# Shaping a minibinder against a Microbacterium phosphatase

Our target is a protein-tyrosine-phosphatase from Microbacterium sp.

Here is its sequence: MTHRLLFVCAANVCRSPSMAFFFANALGEGRDDWSIESRGVRGTRPRRMCDSATAFIADRPAGVEFAHEHRAAPLTAEDVLAADLIIAASREERGGVARLAPDARDRTFTLREALALSEVGAVRGSSAPQATGEPSPTLADFARLLDARRGRLAEPATARRLRGPLRLADPQDFPDFHSESRRRHRAMLGELRAAVDELETRVVGFLGMTPALPSGRRGSAEA

And here is the starting minibinder: SEEEREREALRRLKRELERLFREIRGPKAEEYKRKIQKRIREIDEGSASVVLVEAFIEQVRRLN

Here is the predicted structure of the unmutated complex.
């Protein structure tokens, strides 16, 4: 069984390849049952990652190779059909997925939406296990959980989570920053990484997986 | 022009890649020699990115 996670943004040169890299990096080694990919919802040529995203990930293990190998690719209906969970950078790209494959709405969320919905109240733990060998939860099960909670984004506690620490004018979106200063681009990539790291924590916890060791040197004493 | 400055930067980076190719040692040397050659070809073909080549050079330097 392969967990198929798909990240999407407009051009597939900055936000979505960064999200895919951040999730894979947080997931760590020895997770061979994952497919983590990214696409662009608008017509894209096979462009490289943008310079800001490249510089941002270059210090991470595999970051130079990831940036070197990445080529922007357009989202296809087959990509959408194969994915268990689809994460869009913004509502505009979530809309693009829906226009391409309307039946995928139930597993397509913006990043901030997915985070907010993942935090909505603990589901009562599994009903008492009735039979030995109950199937392990899947990434598709996680998507179904989020979809069942979708109407709760209007609740005050959920709306507060949607705003996040950036306090953006539109709390659901990580907008396209290609025209912003290098400093603002870096800050936004940092926020994007933090959001994806949190998503990975939620997904790994839901799947019952053992958390990976923190990236970086062992000499770093930070948890 | 900006394009001429970029080409001059890539020529300088190519010379540094050629130096690293000759000097790299260790258990990953053959793997990185192939990667260096690929970047040199990309510079020659006009498909290289300055930011990417700079990042790659820093990565190789950390191995030595």
């Amino acid at each position: 069984m392969t967990h198929r996670l798909l990240f999407v943004c407009a051009a597939n040169v900055c936000r979505s390849p960064s999200m895919a890299f951040f999730f894979a990096n947080a997931l760590g080694e020895g997770r061979d049952d994952w497919s983590i990919e990214s696409r662009g919802v608008r017509g894209t040529r096979p462009r490289r990652m943008c310079d800001s995203a490249t510089a941002f990930i270059a210090d991470r293990p595999a970051g130079v190779e990831f940036a070197h190998e990445h080529r922007a690719a357009p989202l296809t209906a087959e990509d959408v059909l194969a994915a268990d969970l689809i994460i869009a950078a913004s509502r505009e790209e979530r809309g693009g997925v829906a226009r391409l494959a309307p039946d995928a709405r139930d597993r397509t969320f913006t990043l901030r939406e997915a985070l907010a919905l993942s935090e909505v109240g603990a589901v009562r733990g599994s009903s008492a296990p009735q039979a030995t060998g109950e199937p392990s939860p899947t990434l598709a099960d996680f998507a179904r959980l989020l979809d069942a909670r979708r109407g709760r984004l209007a609740e005050p506690a959920t709306a507060r989570r949607l705003r996040g620490p950036l306090r953006l004018a539109d709390p659901q979106d990580f907008p396209d920053f290609h025209s912003e200063s290098r400093r603002r681009h870096r800050a936004m990539l940092g926020e994007l990484r933090a959001a994806v790291d949190e998503l990975e924590t939620r997904v790994v916890g839901f799947l019952g997986m053992t958390p990976a060791l923190p990236s970086g040197r062992r000499g770093s004493a930070e948890a | 022009s900006e394009e001429e400055r970029e080409r001059e930067a890539l020529r300088r980076l190519k010379r540094e890649l050629e130096r690293l190719f000759r000097e790299i040692r260790g258990p990953k040397a053959e793997e990185y020699k192939r990667k260096i050659q690929k970047r040199i070809r990309e510079i020659d073909e006009g498909s290289a990115s300055v930011v990417l080549v700079e990042a790659f050079i820093e990565q190789v330097r950390r191995l030595n």

Every structure and binding effect we discuss is computed, and none is measured.

## The binder's third helix and the loop before it

We begin by changing the binder's Phe56 to Asn, and predicted binding is far weaker than that of the starting design, our running best. Phe56, on the third helix, rests against the target's Val64. With Asn, the binder has no reliable placement, plausibly because a small polar amide is a poor partner for valine.

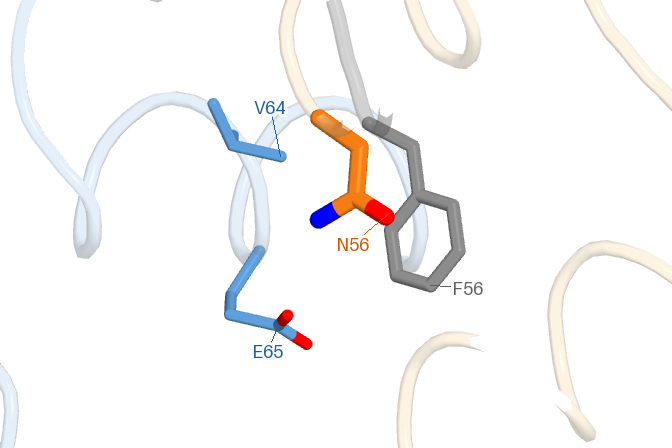
Phe56 to Asn beside the target's Val64 and Glu65, with the old side chain in gray, the new one in orange and target residues in blue. The close-ups each come from a single predicted structure, whose polar contacts are dashed; the text goes by what most predictions agree on, which may be fewer bonds.

Next come Ala48 to Leu, Val51 to Ala and Phe56 to Thr, which together appear highly detrimental to modelled binding. In the running best, the loop residue Ala48 grazes the target's Arg48, Val51 lies against the target's Asp51 and Thr54, and Phe56 covers its Val64. Shrinking two nonpolar side chains may remove too much contact surface, but the variant's position is uncertain and we cannot separate the changes.

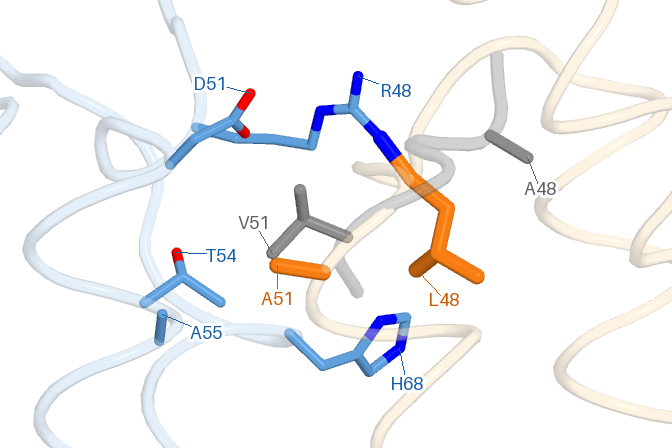
Val51 to Ala and Ala48 to Leu, with the target's Arg48, Asp51, Thr54, Ala55 and His68.

Now take the binder's Gln59 to Asn; the computed verdict is strongly detrimental. Gln59 also leans on the target's Val64. Asn keeps the amide but is one carbon shorter, so reach may matter here, although we have no dependable complex to check that against.

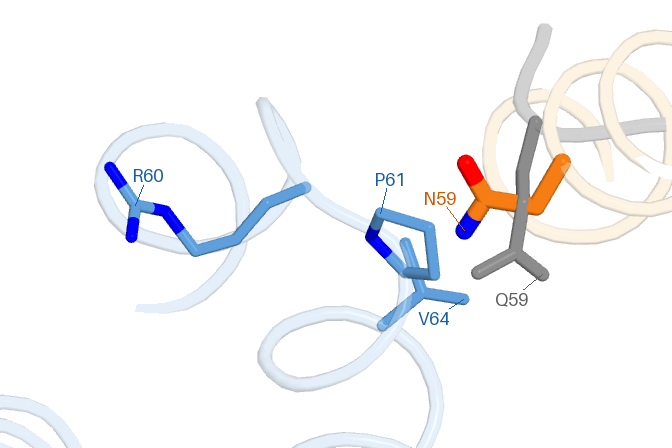
Gln59 to Asn near the target's Arg60, Pro61 and Val64.

After Ser47 to Trp, the binder is expected to hold on much more loosely than the running best does. This loop serine makes a backbone hydrogen bond to the target's Arg48, while the variant finds no clear docking position. Perhaps the bulky indole keeps the loop from approaching closely enough.

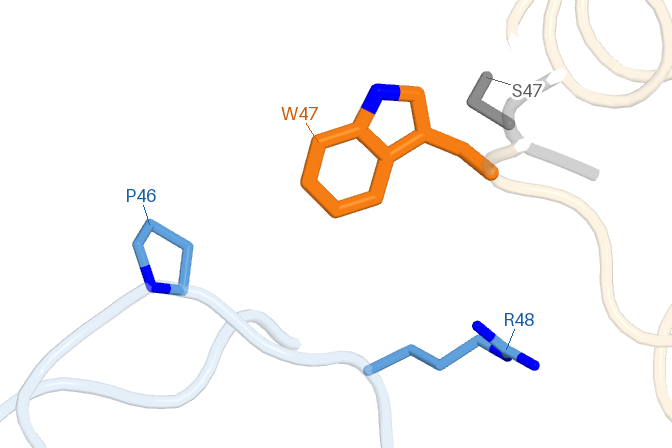
Ser47 to Trp alongside the target's Pro46 and Arg48.

## Around the target's His68 and Arg48

For Arg39 to Trp, Leu52 to Ile and Phe56 to Leu together, the prediction is a large loss. Arg39, on the binder's second helix, lies against the target's His68. The binder's Leu52 nestles among the target's Arg48, Thr54, Ala67 and His68, and Phe56 meets its Val64. All the replacements are hydrophobic, yet no convincing complex emerges, which suggests that being greasy is not enough.

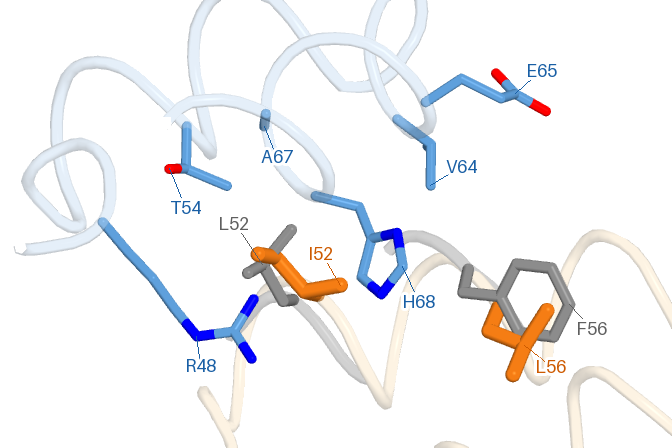
Leu52 to Ile and Phe56 to Leu among the target's Arg48, Thr54, Val64, Glu65, Ala67 and His68.

This step assesses Glu42 to Lys, Ser47 to Asp and Phe56 to Arg, and computed binding is far weaker than that of the running best. The binder's Glu42, on the second helix, forms a salt bridge with the target's Arg48 and both touches and hydrogen-bonds to its His68. Lysine could repel that arginine, while the other changes put charges in the loop and beside the target's Val64. Any of these might explain why the variant cannot be placed reliably.

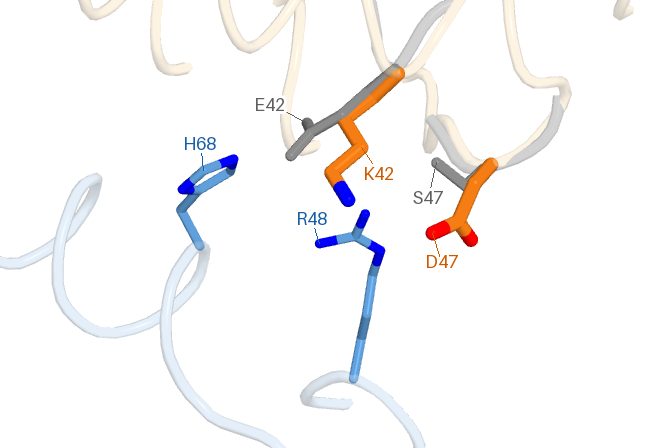
Glu42 to Lys and Ser47 to Asp, overlaid on the earlier design's pose, with the target's Arg48 and His68.

## From the first helix to the face of the third

On the binder's first helix, Glu6 to Lys appears beneficial to predicted binding. Neither side chain keeps a steady contact with the target, so the contacts do not explain the gain. We carry Lys6 forward in the new running best.

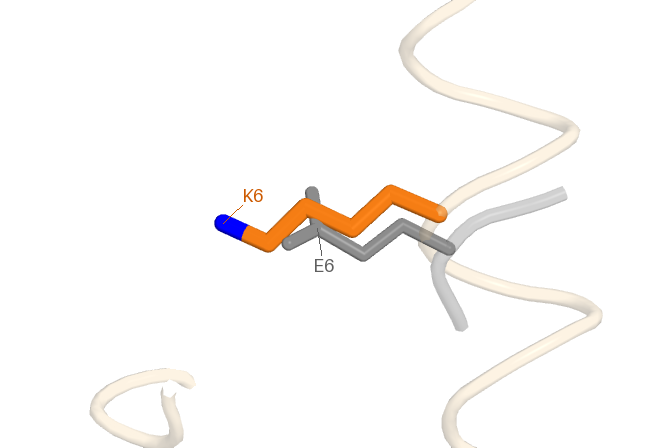
Glu6 to Lys, with no target residue near enough to draw.

Then we have Leu52 to Val, and the modelled verdict is severely detrimental. The binder's Leu52 now sits against the target's Thr54, Ala67 and His68. The variant has no settled position, possibly because valine, shorter and branched next to the backbone, cannot span that patch.

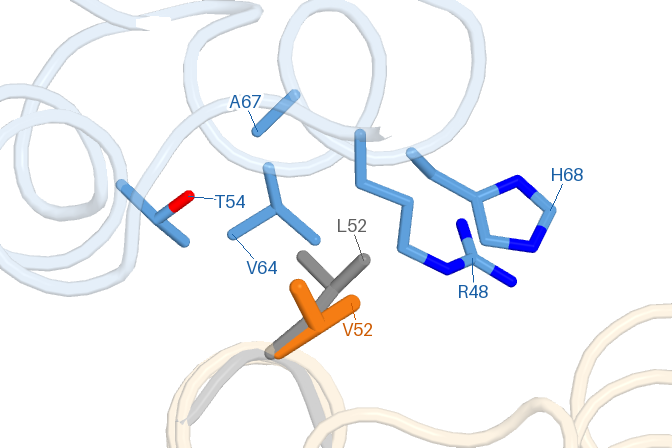
Leu52 to Val, superimposed on the earlier pose, with the target's Arg48, Thr54, Val64, Ala67 and His68.

After the binder's Ala55 to Ile, its predicted grip is far looser than that of the running best. This third-helix alanine only brushes the target's Ala58 and Val64. Isoleucine yields no trustworthy arrangement, so its branched bulk may be too much for the gap between the helices.

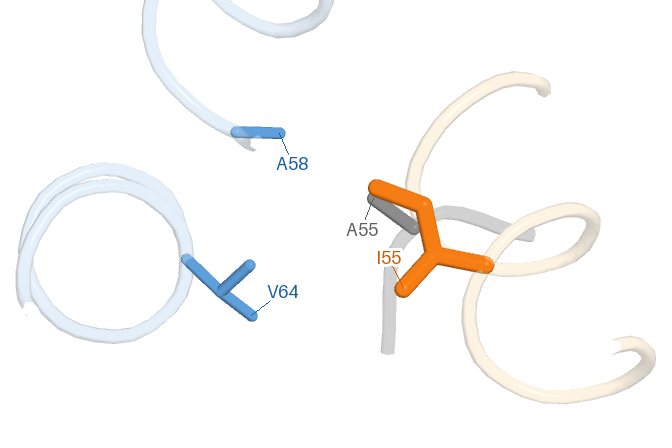
The binder's Ala55 to Ile opposite the target's Ala58 and Val64.

The computed call for Val51 to His is a heavy loss. The binder's Val51 fits against the target's Asp51, Thr54 and Ala55. Histidine's larger, polar ring probably suits that spot less well than a compact aliphatic group, though its own contacts remain uncertain.

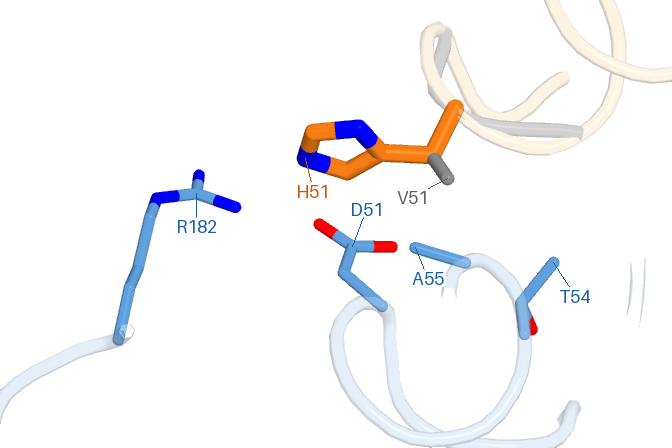
Val51 to His, laid onto the earlier pose, with the target's Asp51, Thr54, Ala55 and Arg182.

Here we assess Arg39 to Asn, Phe56 to Ile and Gln59 to Glu, and modelled binding falls far below that of the running best. The original binder residues touch the target's His68, in the case of Arg39, and its Val64, in the other two. The variant has no well-defined placement. Reduced packing is one possible cause, and a new negative charge near the target's Glu65 is another.

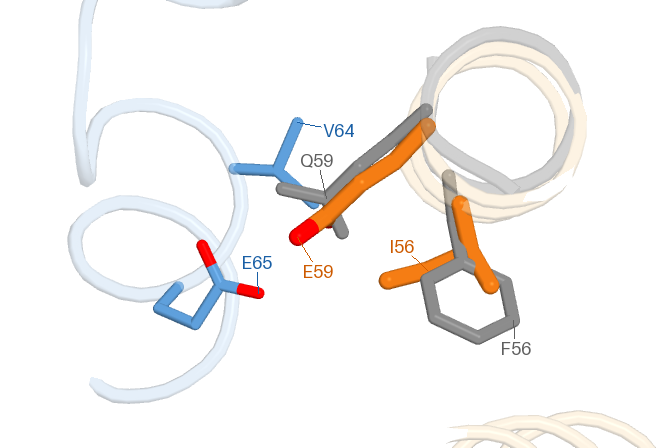
Gln59 to Glu and Phe56 to Ile, overlaid on the earlier pose, beside the target's Val64 and Glu65.

## The second helix and the charged rim

The binder's Lys38 to Val appears beneficial to computed binding. Lys38, on the second helix, lies against the target's His68, whereas valine only skims it. Elsewhere, the binder's Gln59 picks up a contact with the target's Pro61. Trimming the side chain may let the binder settle a little differently, and Val38 joins Lys6 in the running best.

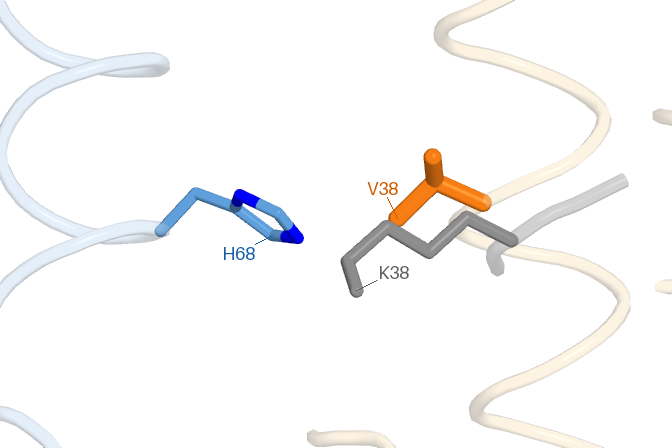
Lys38 to Val next to the target's His68.

Now consider Ile24 to Leu, Ser47 to Thr and Glu58 to Arg; the predicted verdict is beneficial. The binder's loop position 24 has no lasting target contact either way, and Thr47 keeps the backbone hydrogen bond to the target's Arg48. On the third helix, where Glu58 has no steady target partner, Arg58 forms a salt bridge with the target's Asp59.

Meanwhile, the binder gives up Lys35's packing and Arg39's salt bridge with the target's Glu65, along with Gln59's contact with the target's Pro61. The new charge pair is an appealing explanation for the gain, but no variant isolates it. All three changes go forward.

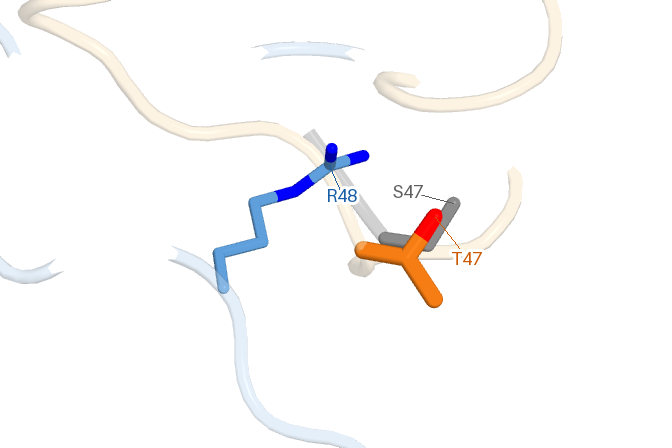
Ser47 to Thr beside the target's Arg48.

After Glu42 to Tyr, the binder is modelled as holding on far more loosely than the running best does. Glu42 still pairs with the target's Arg48 and hydrogen-bonds to its His68, whereas tyrosine leaves the docking unresolved. Like the earlier lysine, it lacks the negative charge, which suggests that the carboxylate matters.

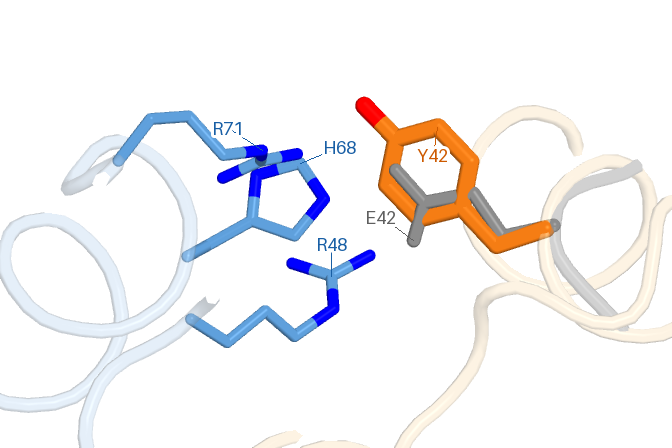
Glu42 to Tyr, superimposed on the earlier pose, with the target's Arg48, His68 and Arg71.

## The central patch and positions beyond it

For Arg39 to Gly, Ala48 to Ile and Leu52 to Arg, the computed call is a large loss. Glycine removes a side chain that rests on the target's His68, and isoleucine adds bulk beside its Arg48. Arginine brings a charge to where the binder's Leu52 meets the target's Thr54, Val64, Ala67 and His68. Each could hurt, and there is no reliable complex to help us choose.

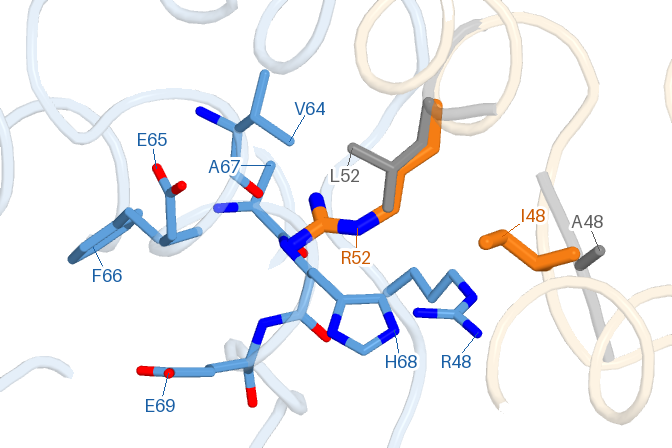
Leu52 to Arg and Ala48 to Ile, laid onto the earlier pose, with target residues including Arg48, Val64, Ala67 and His68.

We assess Leu52 to Tyr on its own, and predicted binding is much weaker than that of the running best. Leucine fills that same patch beside the target's Ala67 and His68, while tyrosine gives no secure fit. A long, rigid ring with a polar tip is presumably a poor shape for it.

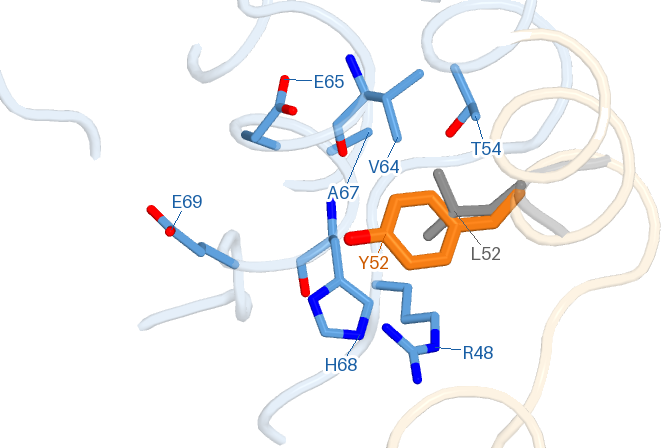
Leu52 to Tyr, overlaid on the earlier pose, with target residues including Thr54, Val64, Ala67 and His68.

Returning the binder's Lys6 to Glu appears inconsequential for modelled binding. Again, neither residue steadily touches the target. The earlier benefit of lysine is not evident in this background, and the contacts do not tell us why. The running best keeps Lys6.

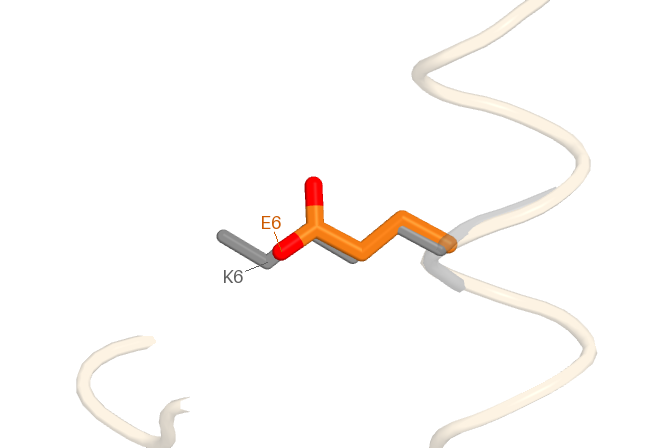
Lys6 to Glu, with no target residue within drawing range.

Take the binder's Ala55 to Met; the computed verdict is detrimental. Where alanine lightly touches the target's Ala58 and Val64, methionine presses against that Ala58. The binder also regains Lys35's packing and Arg39's salt bridge with the target's Glu65, so added contacts need not mean a better prediction. As with isoleucine, extra bulk may disturb the fit of the helices, and alanine stays.

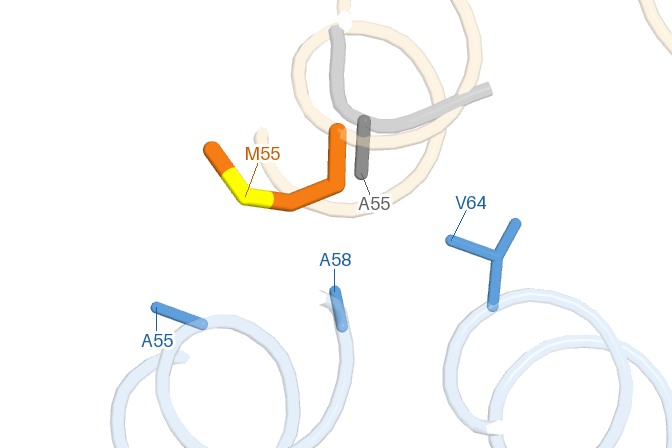
The binder's Ala55 to Met facing the target's Ala55, Ala58 and Val64.

## The interface as a whole

The overall best design carries Glu6 to Lys, Ile24 to Leu, Lys38 to Val, Ser47 to Thr and Glu58 to Arg. It is predicted to bind far better than the starting design, and its interface is modelled with confidence.

Its sequence is: SEEERKREALRRLKRELERLFRELRGPKAEEYKRKIQVRIREIDEGTASVVLVEAFIRQVRRLN

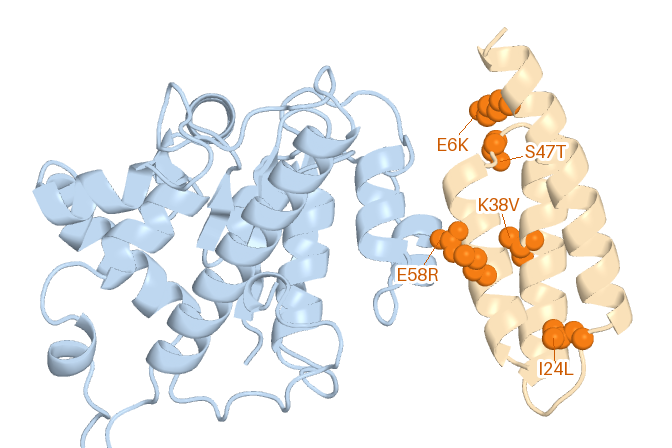
The final complex, with the target in pale blue, the binder in pale orange and the side chains that differ from the start as orange spheres.

So what does this target want? The predictions favor a closely fitted nonpolar face on the binder's third helix. That means compact Val51 against the target's Asp51, Thr54 and Ala55, Leu52 against its Thr54, Val64, Ala67 and His68, and aromatic Phe56 on its Val64. The binder does best with a small alanine at 55 and with glutamine at 59, which reaches the target's Val64 and hydrogen-bonds to its Glu65.

Around that face, they favor complementary charges: the binder's Glu42 with the target's Arg48, the binder's Lys35 with the target's Glu65, and the binder's Arg58 and Arg62 with the target's Asp59. The binder's Arg39 and Glu42 both rest on the target's His68, while valine is preferred to lysine at binder position 38. A small residue at 47, serine or threonine, preserves the loop's backbone hydrogen bond.

On the binder, the predictions argue against resizing Leu52, shortening Gln59, making position 56 small and polar, removing the acid at 42, or adding bulk at 47, 51 or 55.